Client: A phenylalanine on a strand marks the site where this minibinder meets a bacterial monooxygenase.

The target is: MSSNIKDAHKHNRVGPIFRAGELASAAVDALEEDNPDKKFNVEDRSAYVRVETDHECVIRRKTMEEILGRPFDMQELEVVLASFSGQIEAEQEYIRFYFATKM

The starting binder is: NKKFKIGIDFESPEFFEDLLELNRWLLEQAKSEKIAEEIKETHVEFVKELGKEQGDESAPEFIEEMRRMVEEYKKRFRQ

This is the structural model for those sequences.
Amino acid sequence: MSSNIKDAHKHNRVGPIFRAGELASAAVDALEEDNPDKKFNVEDRSAYVRVETDHECVIRRKTMEEILGRPFDMQELEVVLASFSGQIEAEQEYIRFYFATKM
Amino acid sequence: NKKFKIGIDFESPEFFEDLLELNRWLLEQAKSEKIAEEIKETHVEFVKELGKEQGDESAPEFIEEMRRMVEEYKKRFRQ
């Protein structure tokens, strides 16, 4: 992994790292669907997937349900959340990664 | 809502402490023993894979602390 976390902070980069698998693949699709104005950098490794964008991104539970074709609980996604950049807000209906002004 | 540091840097001296803090946060929200065990597996696997990529394989202290923390947390479901 060659990313510079401090440079990501200076460039407001945010996003999750997921354990590779069906949920990670669906979450990448959901990120693109739920954040249509964003460009994502996706690093797909054998064991995990790192996803990165500027400032803010969200994954909605209903989008995950649509992609997976079954009911979905956001905790299923939290289980595969290996790490992330930025700050996190996790609720029943969405998970959000964002950059807050440095304090 | 929770706030975490921007990023978790595998080469930072704080990497494992930050990851343990993320794990504590996730475990507090876990709905079952099975979910808590899966959280452990995700982070143990992640750390092992990062070690393989960098030629520095395990973090035994992290793995032991994760196991201890998850077992303590699972006691909530046995009451």

How do they fit together?

Consultant: Every structure and binding outcome here is predicted rather than measured. Binder Phe4 and Leu22 lie against that phenylalanine, target Phe84. The binder's second helix runs past target Val79, Ala82 and Tyr48, forming salt bridges with target Arg19 and Arg45. Each variant mutates the incumbent, the best binder so far, and only improvements carry forward.

Client: What happens with Phe4Leu in the opening loop and Phe46Leu in the second helix?

Consultant: Predicted binding is weaker. Leu4 still meets target Phe84 and Ile88, adding a backbone hydrogen bond to the latter. Leu46 keeps target Tyr48 and Ala82 but loses Ile17 and Ser83, suggesting that leucine covers too little of this largely nonpolar patch.

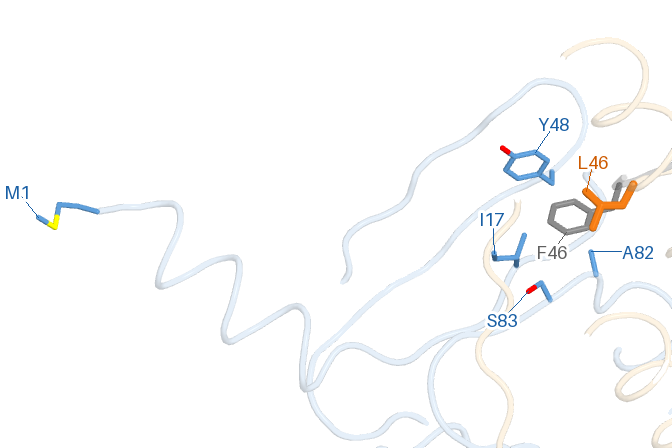
Phe46Leu is shown with the old side chain gray, the new orange, and target residues including Ile17 and Tyr48 blue. Throughout, dashed lines are the polar contacts of just the one model drawn; the text counts only contacts that most of the models share.

Client: And Ile35Met, in the second helix?

Consultant: Predicted affinity increases, making this the incumbent. Isoleucine only grazes target Gln75 and Val79, whereas methionine settles against both, probably because its flexible, unbranched chain reaches farther.

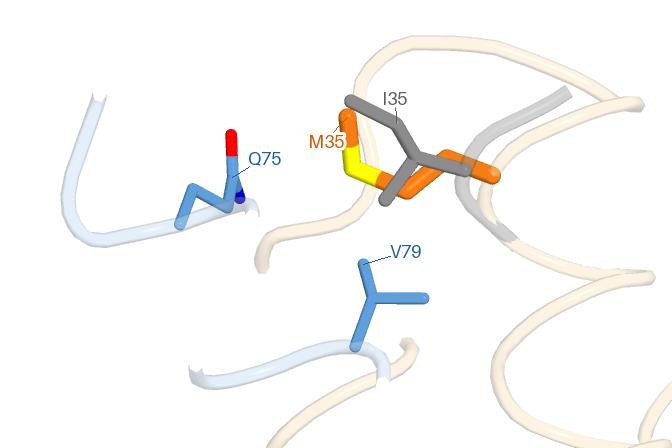
Ile35Met appears beside target Gln75 and Val79.

Client: What about His43Trp with Glu45Trp, along that helix?

Consultant: Computed binding goes down sharply. In the incumbent, His43 hydrogen-bonds to the backbone of target Leu81, and Glu45 pairs with target Arg19. The variant cannot be placed reliably, so crowding and lost charge pairing are only plausible explanations.

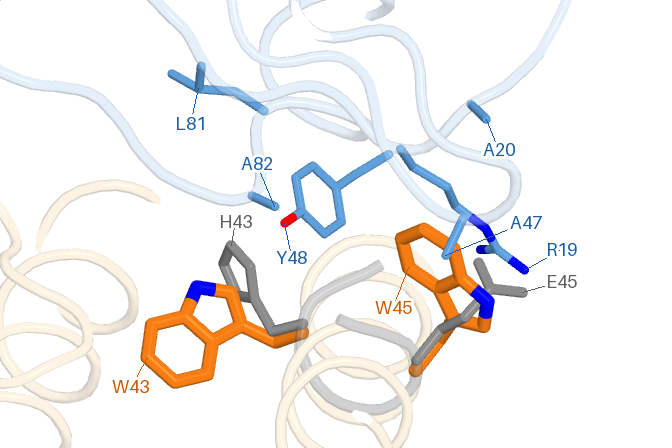
His43Trp and Glu45Trp appear with target Arg19, Leu81 and Ala82.

Client: Ile8Thr in the opening loop, with Leu50Phe in the second helix?

Consultant: Predicted affinity is about the same. Thr8 firms up a faint contact with target Ser85, while Phe50, despite its ring, skims target Tyr48 just as leucine does.

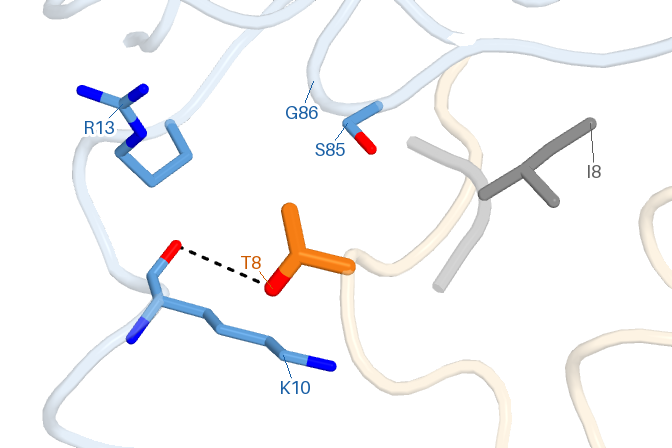
Ile8Thr is drawn near target Ser85 and Gly86.

Client: How does Trp25Leu, in the first helix, fare with Phe46Leu?

Consultant: The pair is predicted to bind far worse. Trp25 rests on target Ile88 and Ala90, but leucine finds no lasting partner. Leu46 again loses target Ile17 and Ser83. Shrinking both aromatics probably sacrifices buried surface.

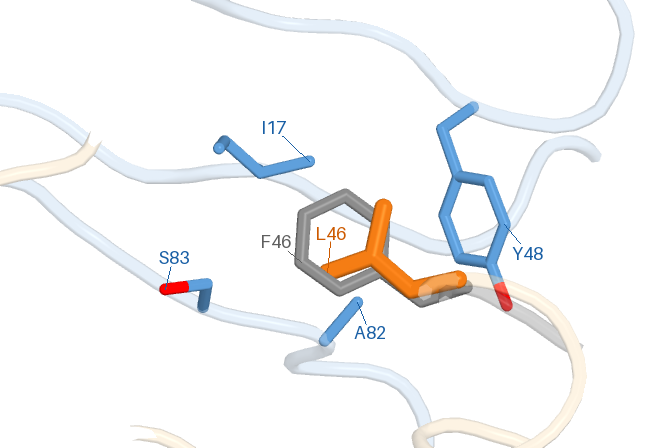
Phe46Leu appears with target Ile17, Tyr48, Ala82 and Ser83.

Client: And Glu38Ile with Phe46Leu, both in the second helix?

Consultant: Predicted binding is much weaker. Residue 38 touches target Val79 either way, while Leu46 sheds the same contacts as before. Binder Phe10 picks up target Ile17, apparently without compensating.

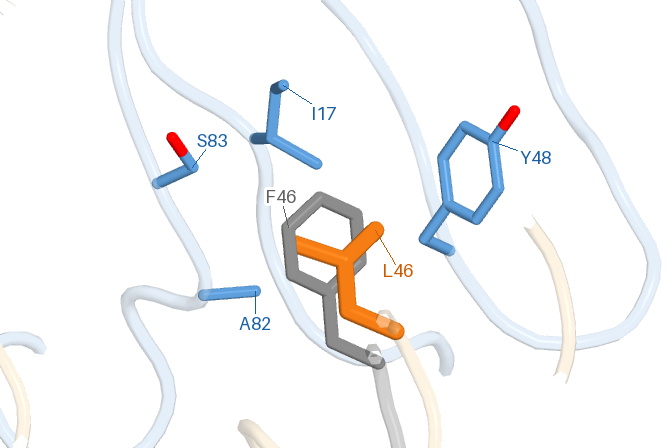
Target Ile17, Tyr48, Ala82 and Ser83 accompany Phe46Leu.

Client: What about Asn1Lys at the binder's tip, with Leu26Arg in the first helix?

Consultant: Predicted affinity decreases. Lys1 moves against target Glu91. Arg26 trades leucine's contact with target Glu78 for hydrogen bonds to the target backbone at Glu78, Val79 and Leu81, but binder His43 loses target Leu81 and Ala82. Either mutation could be responsible.

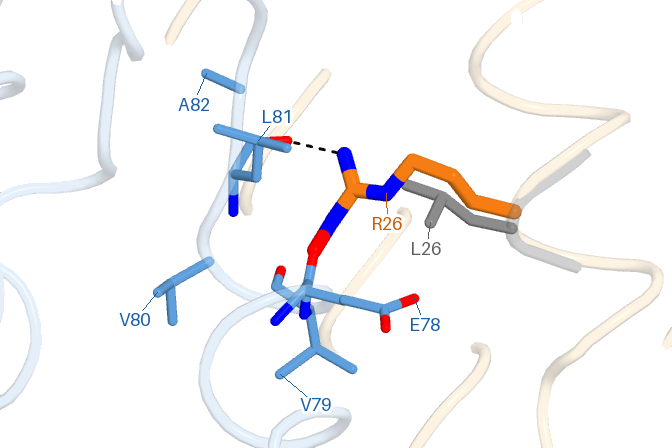
Leu26Arg is shown with target Glu78, Val79 and Leu81.

Client: Glu38Met together with Phe46Val?

Consultant: That is predicted to bind far more weakly. Met38 retains the contact with target Val79. Valine, like leucine, misses target Ile17 and Ser83, so being nonpolar seems insufficient at position 46.

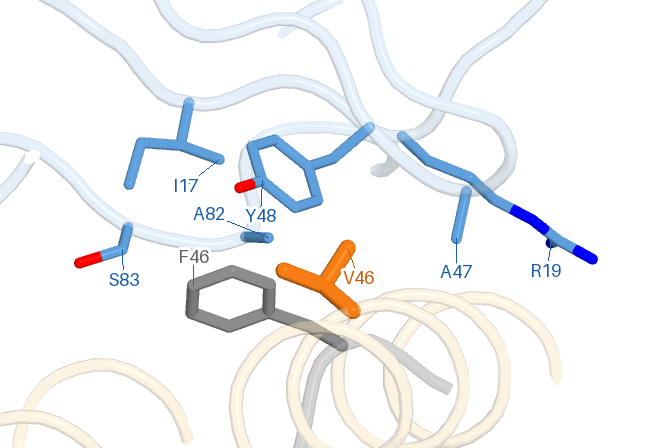
Phe46Val appears among target Ile17, Tyr48, Ala82 and Ser83.

Client: Suppose Asn1Lys comes with Leu19Tyr, in the first helix?

Consultant: Computed binding goes down. Lys1 again meets target Glu91, and Tyr19 hydrogen-bonds to the backbone of target Ala82, a residue leucine only brushes. These added contacts do not explain the decline.

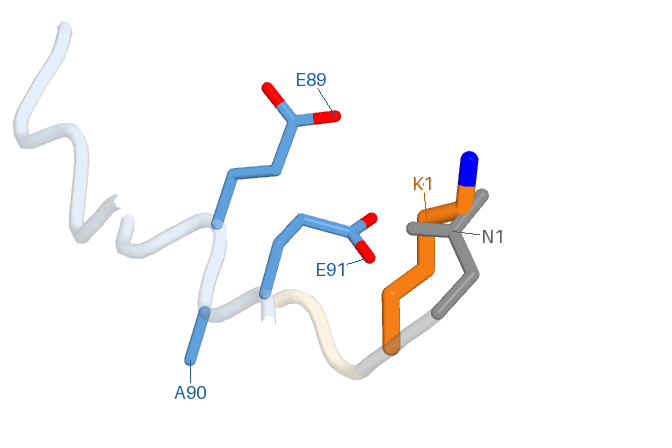
Asn1Lys is drawn beside target Glu89 and Glu91.

Client: What does His43Gln do alone?

Consultant: It is predicted to bind worse. Glutamine stays against target Ala82, but the hydrogen bond shifts from the target's Leu81 backbone to Ala82. Histidine's rigid ring may fit better, since contacts gained elsewhere do not offset the change.

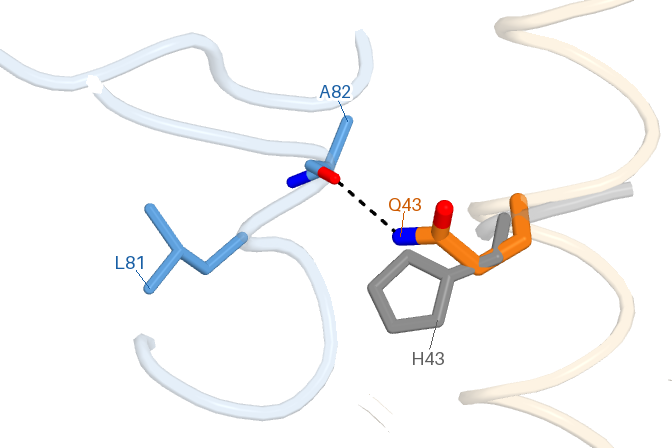
His43Gln appears with target Leu81 and Ala82.

Client: And Asn1Tyr?

Consultant: Predicted binding is weaker. Asparagine hardly reaches target Glu89 and Glu91, while tyrosine leans on target Glu91 and Gln92. The contacts give no clear cause, though a bulky ring may suit this polar surface poorly.

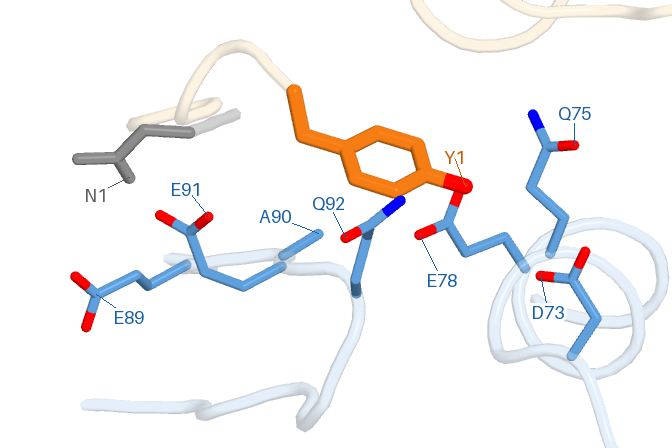
Asn1Tyr is shown near target Glu89, Glu91 and Gln92.

Client: How about Asn23Gln and Leu26Lys, both in the first helix?

Consultant: This variant is predicted to bind more tightly and becomes the incumbent. Residue 23 has no consistent partner before or after. Lys26 keeps leucine's contact with target Glu78 and hydrogen-bonds to the target backbone at Glu78, Val79 and Leu81. Carbonyls at a helix's end suit an ammonium group, making lysine the likelier contributor, though it is not tested alone. Arginine makes similar bonds in a losing variant, so they guarantee nothing.

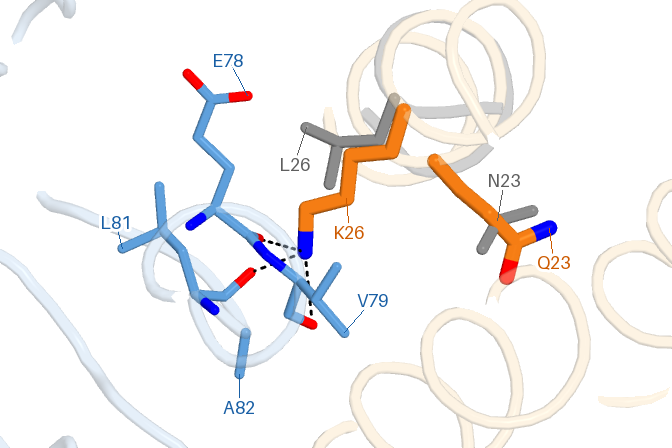
Leu26Lys and Asn23Gln appear with target Glu78, Val79 and Leu81.

Client: Lys5Ile, in the opening loop?

Consultant: Computed binding holds level. The side chain moves from target Glu89 to Gln87, apparently an even exchange, and Lys5 stays.

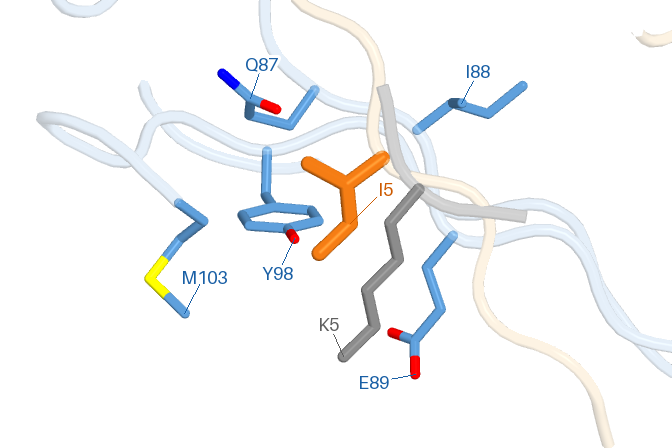
Lys5Ile is drawn with target Gln87 and Glu89.

Client: What about Phe10Tyr in that loop, with Phe46Asn?

Consultant: Predicted affinity decreases greatly. Tyr10 keeps target Ile17 and swaps target Ile5 for Arg50. Small, polar Asn46 retains only target Ala82, losing Ile5, Ile17, Tyr48 and Ser83, which is probably the larger cost. Binder Ile8 also loses its backbone bond to target Gly86.

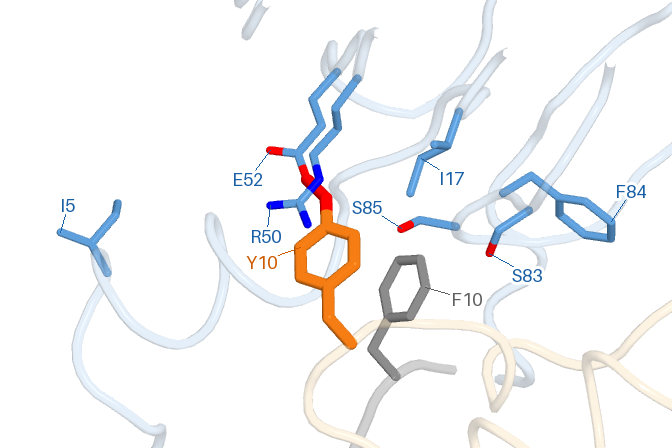
Phe10Tyr appears near target Ile5, Ile17 and Arg50.

Client: And the loop neighbours Ile6Val and Gly7His?

Consultant: Predicted binding is essentially unchanged. Val6 loosens the contact with target Phe84 and loses a backbone bond to target Ile88, while residue 7 remains marginal. This stretch seems tolerant.

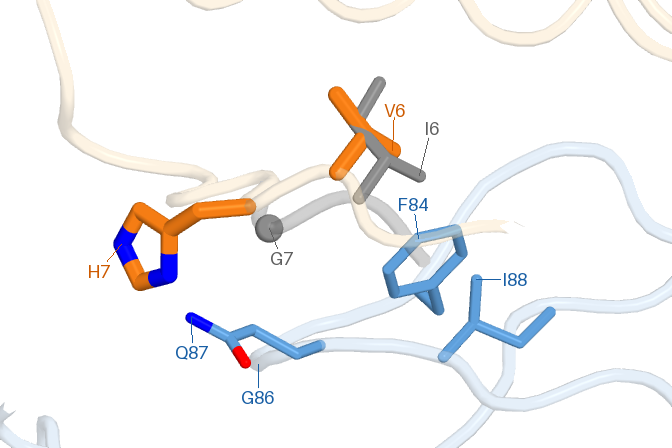
Ile6Val and Gly7His are shown beside target Phe84, Gln87 and Ile88.

Client: What does Leu19Val do?

Consultant: Predicted affinity stays about level, so it is not kept. The shorter valine draws back from target Ser83, and binder Phe4 replaces binder Ile6 against target Phe84.

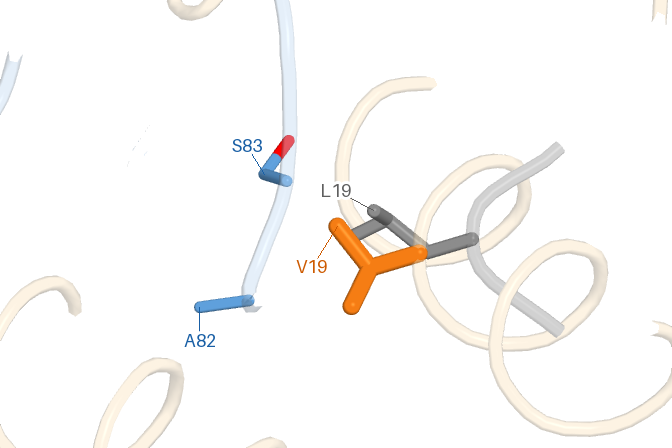
Leu19Val appears with target Ala82 and Ser83.

Client: Ile8Met, with Gln29Asn in the first helix?

Consultant: There is no real change in computed binding. Met8 leaves target Phe84 and Gly86 for Ile17. Residue 29 bonds to target Gln75 through its own backbone, which may be why shortening its side chain is tolerated.

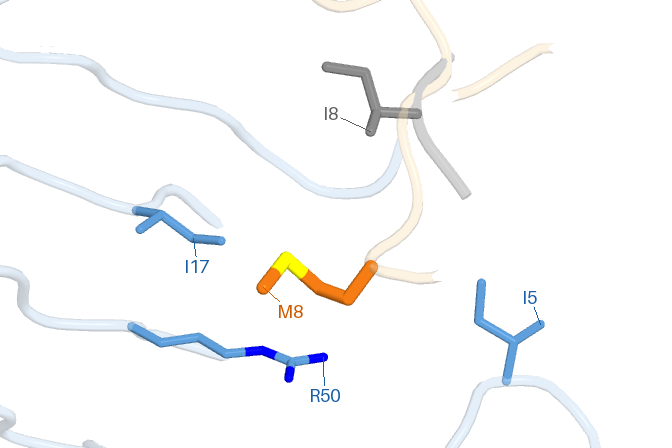
Ile8Met is drawn near target Ile5, Ile17 and Arg50.

Client: How about Lys3His in the opening loop, with Glu38Tyr?

Consultant: The pair is predicted to bind much worse. His3 gives up lysine's salt bridge to target Glu91. Tyr38 lies more fully against target Val79 and Val80, but hydrogen bonds to target Gly86 and Gln75 disappear elsewhere. Lost charge, added bulk or both could be responsible.

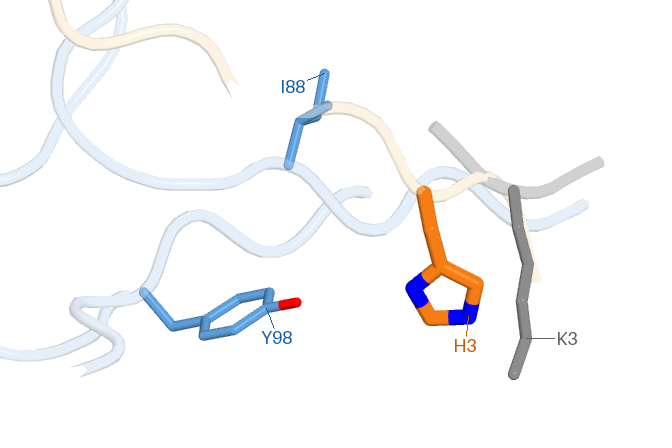
Lys3His appears with target Ile88 and Tyr98.

Client: And Asn1Ser with Leu19Val?

Consultant: Predicted binding is stronger, and both are kept. Where asparagine only grazes target Gln92, Ser1 nestles against target Glu89 and hydrogen-bonds through its backbone to target Glu91. Val19 again eases off target Ser83. Because Leu19Val alone is neutral, serine appears to make the difference, perhaps by letting the chain's tip sit closer.

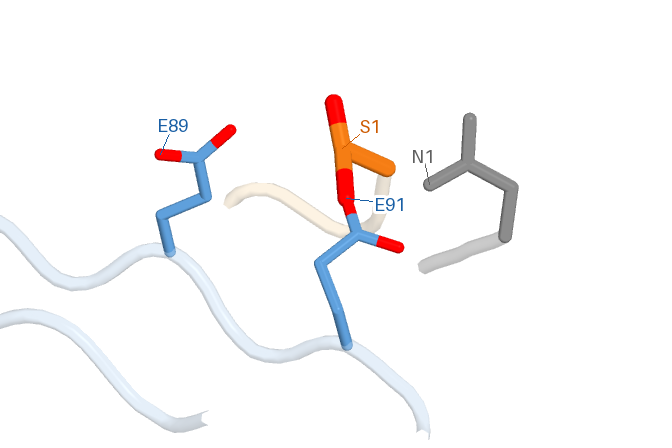
Asn1Ser is shown beside target Glu89 and Glu91.

Client: Which design comes out best overall?

Consultant: The one carrying Asn1Ser, Leu19Val, Asn23Gln, Leu26Lys and Ile35Met. It is predicted to bind far better than the start, with a confidently modelled interface.

Its sequence is: SKKFKIGIDFESPEFFEDVLELQRWKLEQAKSEKMAEEIKETHVEFVKELGKEQGDESAPEFIEEMRRMVEEYKKRFRQ

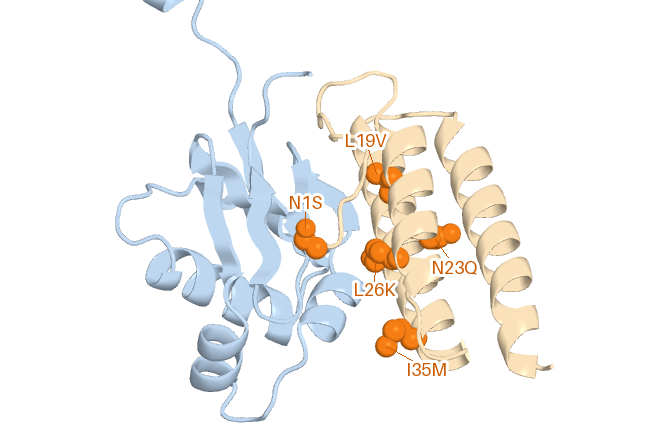
The whole final complex shows the target pale blue, the binder pale orange and the mutated side chains as orange spheres.

Client: So what does this target want from a binder?

Consultant: The predictions favor large aromatics in the interface: Phe46 across target Ile17, Tyr48, Ala82 and Ser83, and probably Trp25 on target Ile88 and Ala90. Around them, they favor flexible Met35 reaching target Gln75 and Val79, Lys26 and His43 bonding to the target backbone, and a small serine at position 1. Binder Glu41 and Glu45 pair with target Arg19, and Glu53 with target Arg45, though their individual worth is untested. Binder positions 5 to 8 tolerate some change.

Above all, the predictions argue against shrinking Phe46: every such variant fares worse, although each includes another mutation. They also discourage replacing His43 or putting a large residue at position 1. Extra contacts around the rim do not rescue variants that give up that aromatic coverage.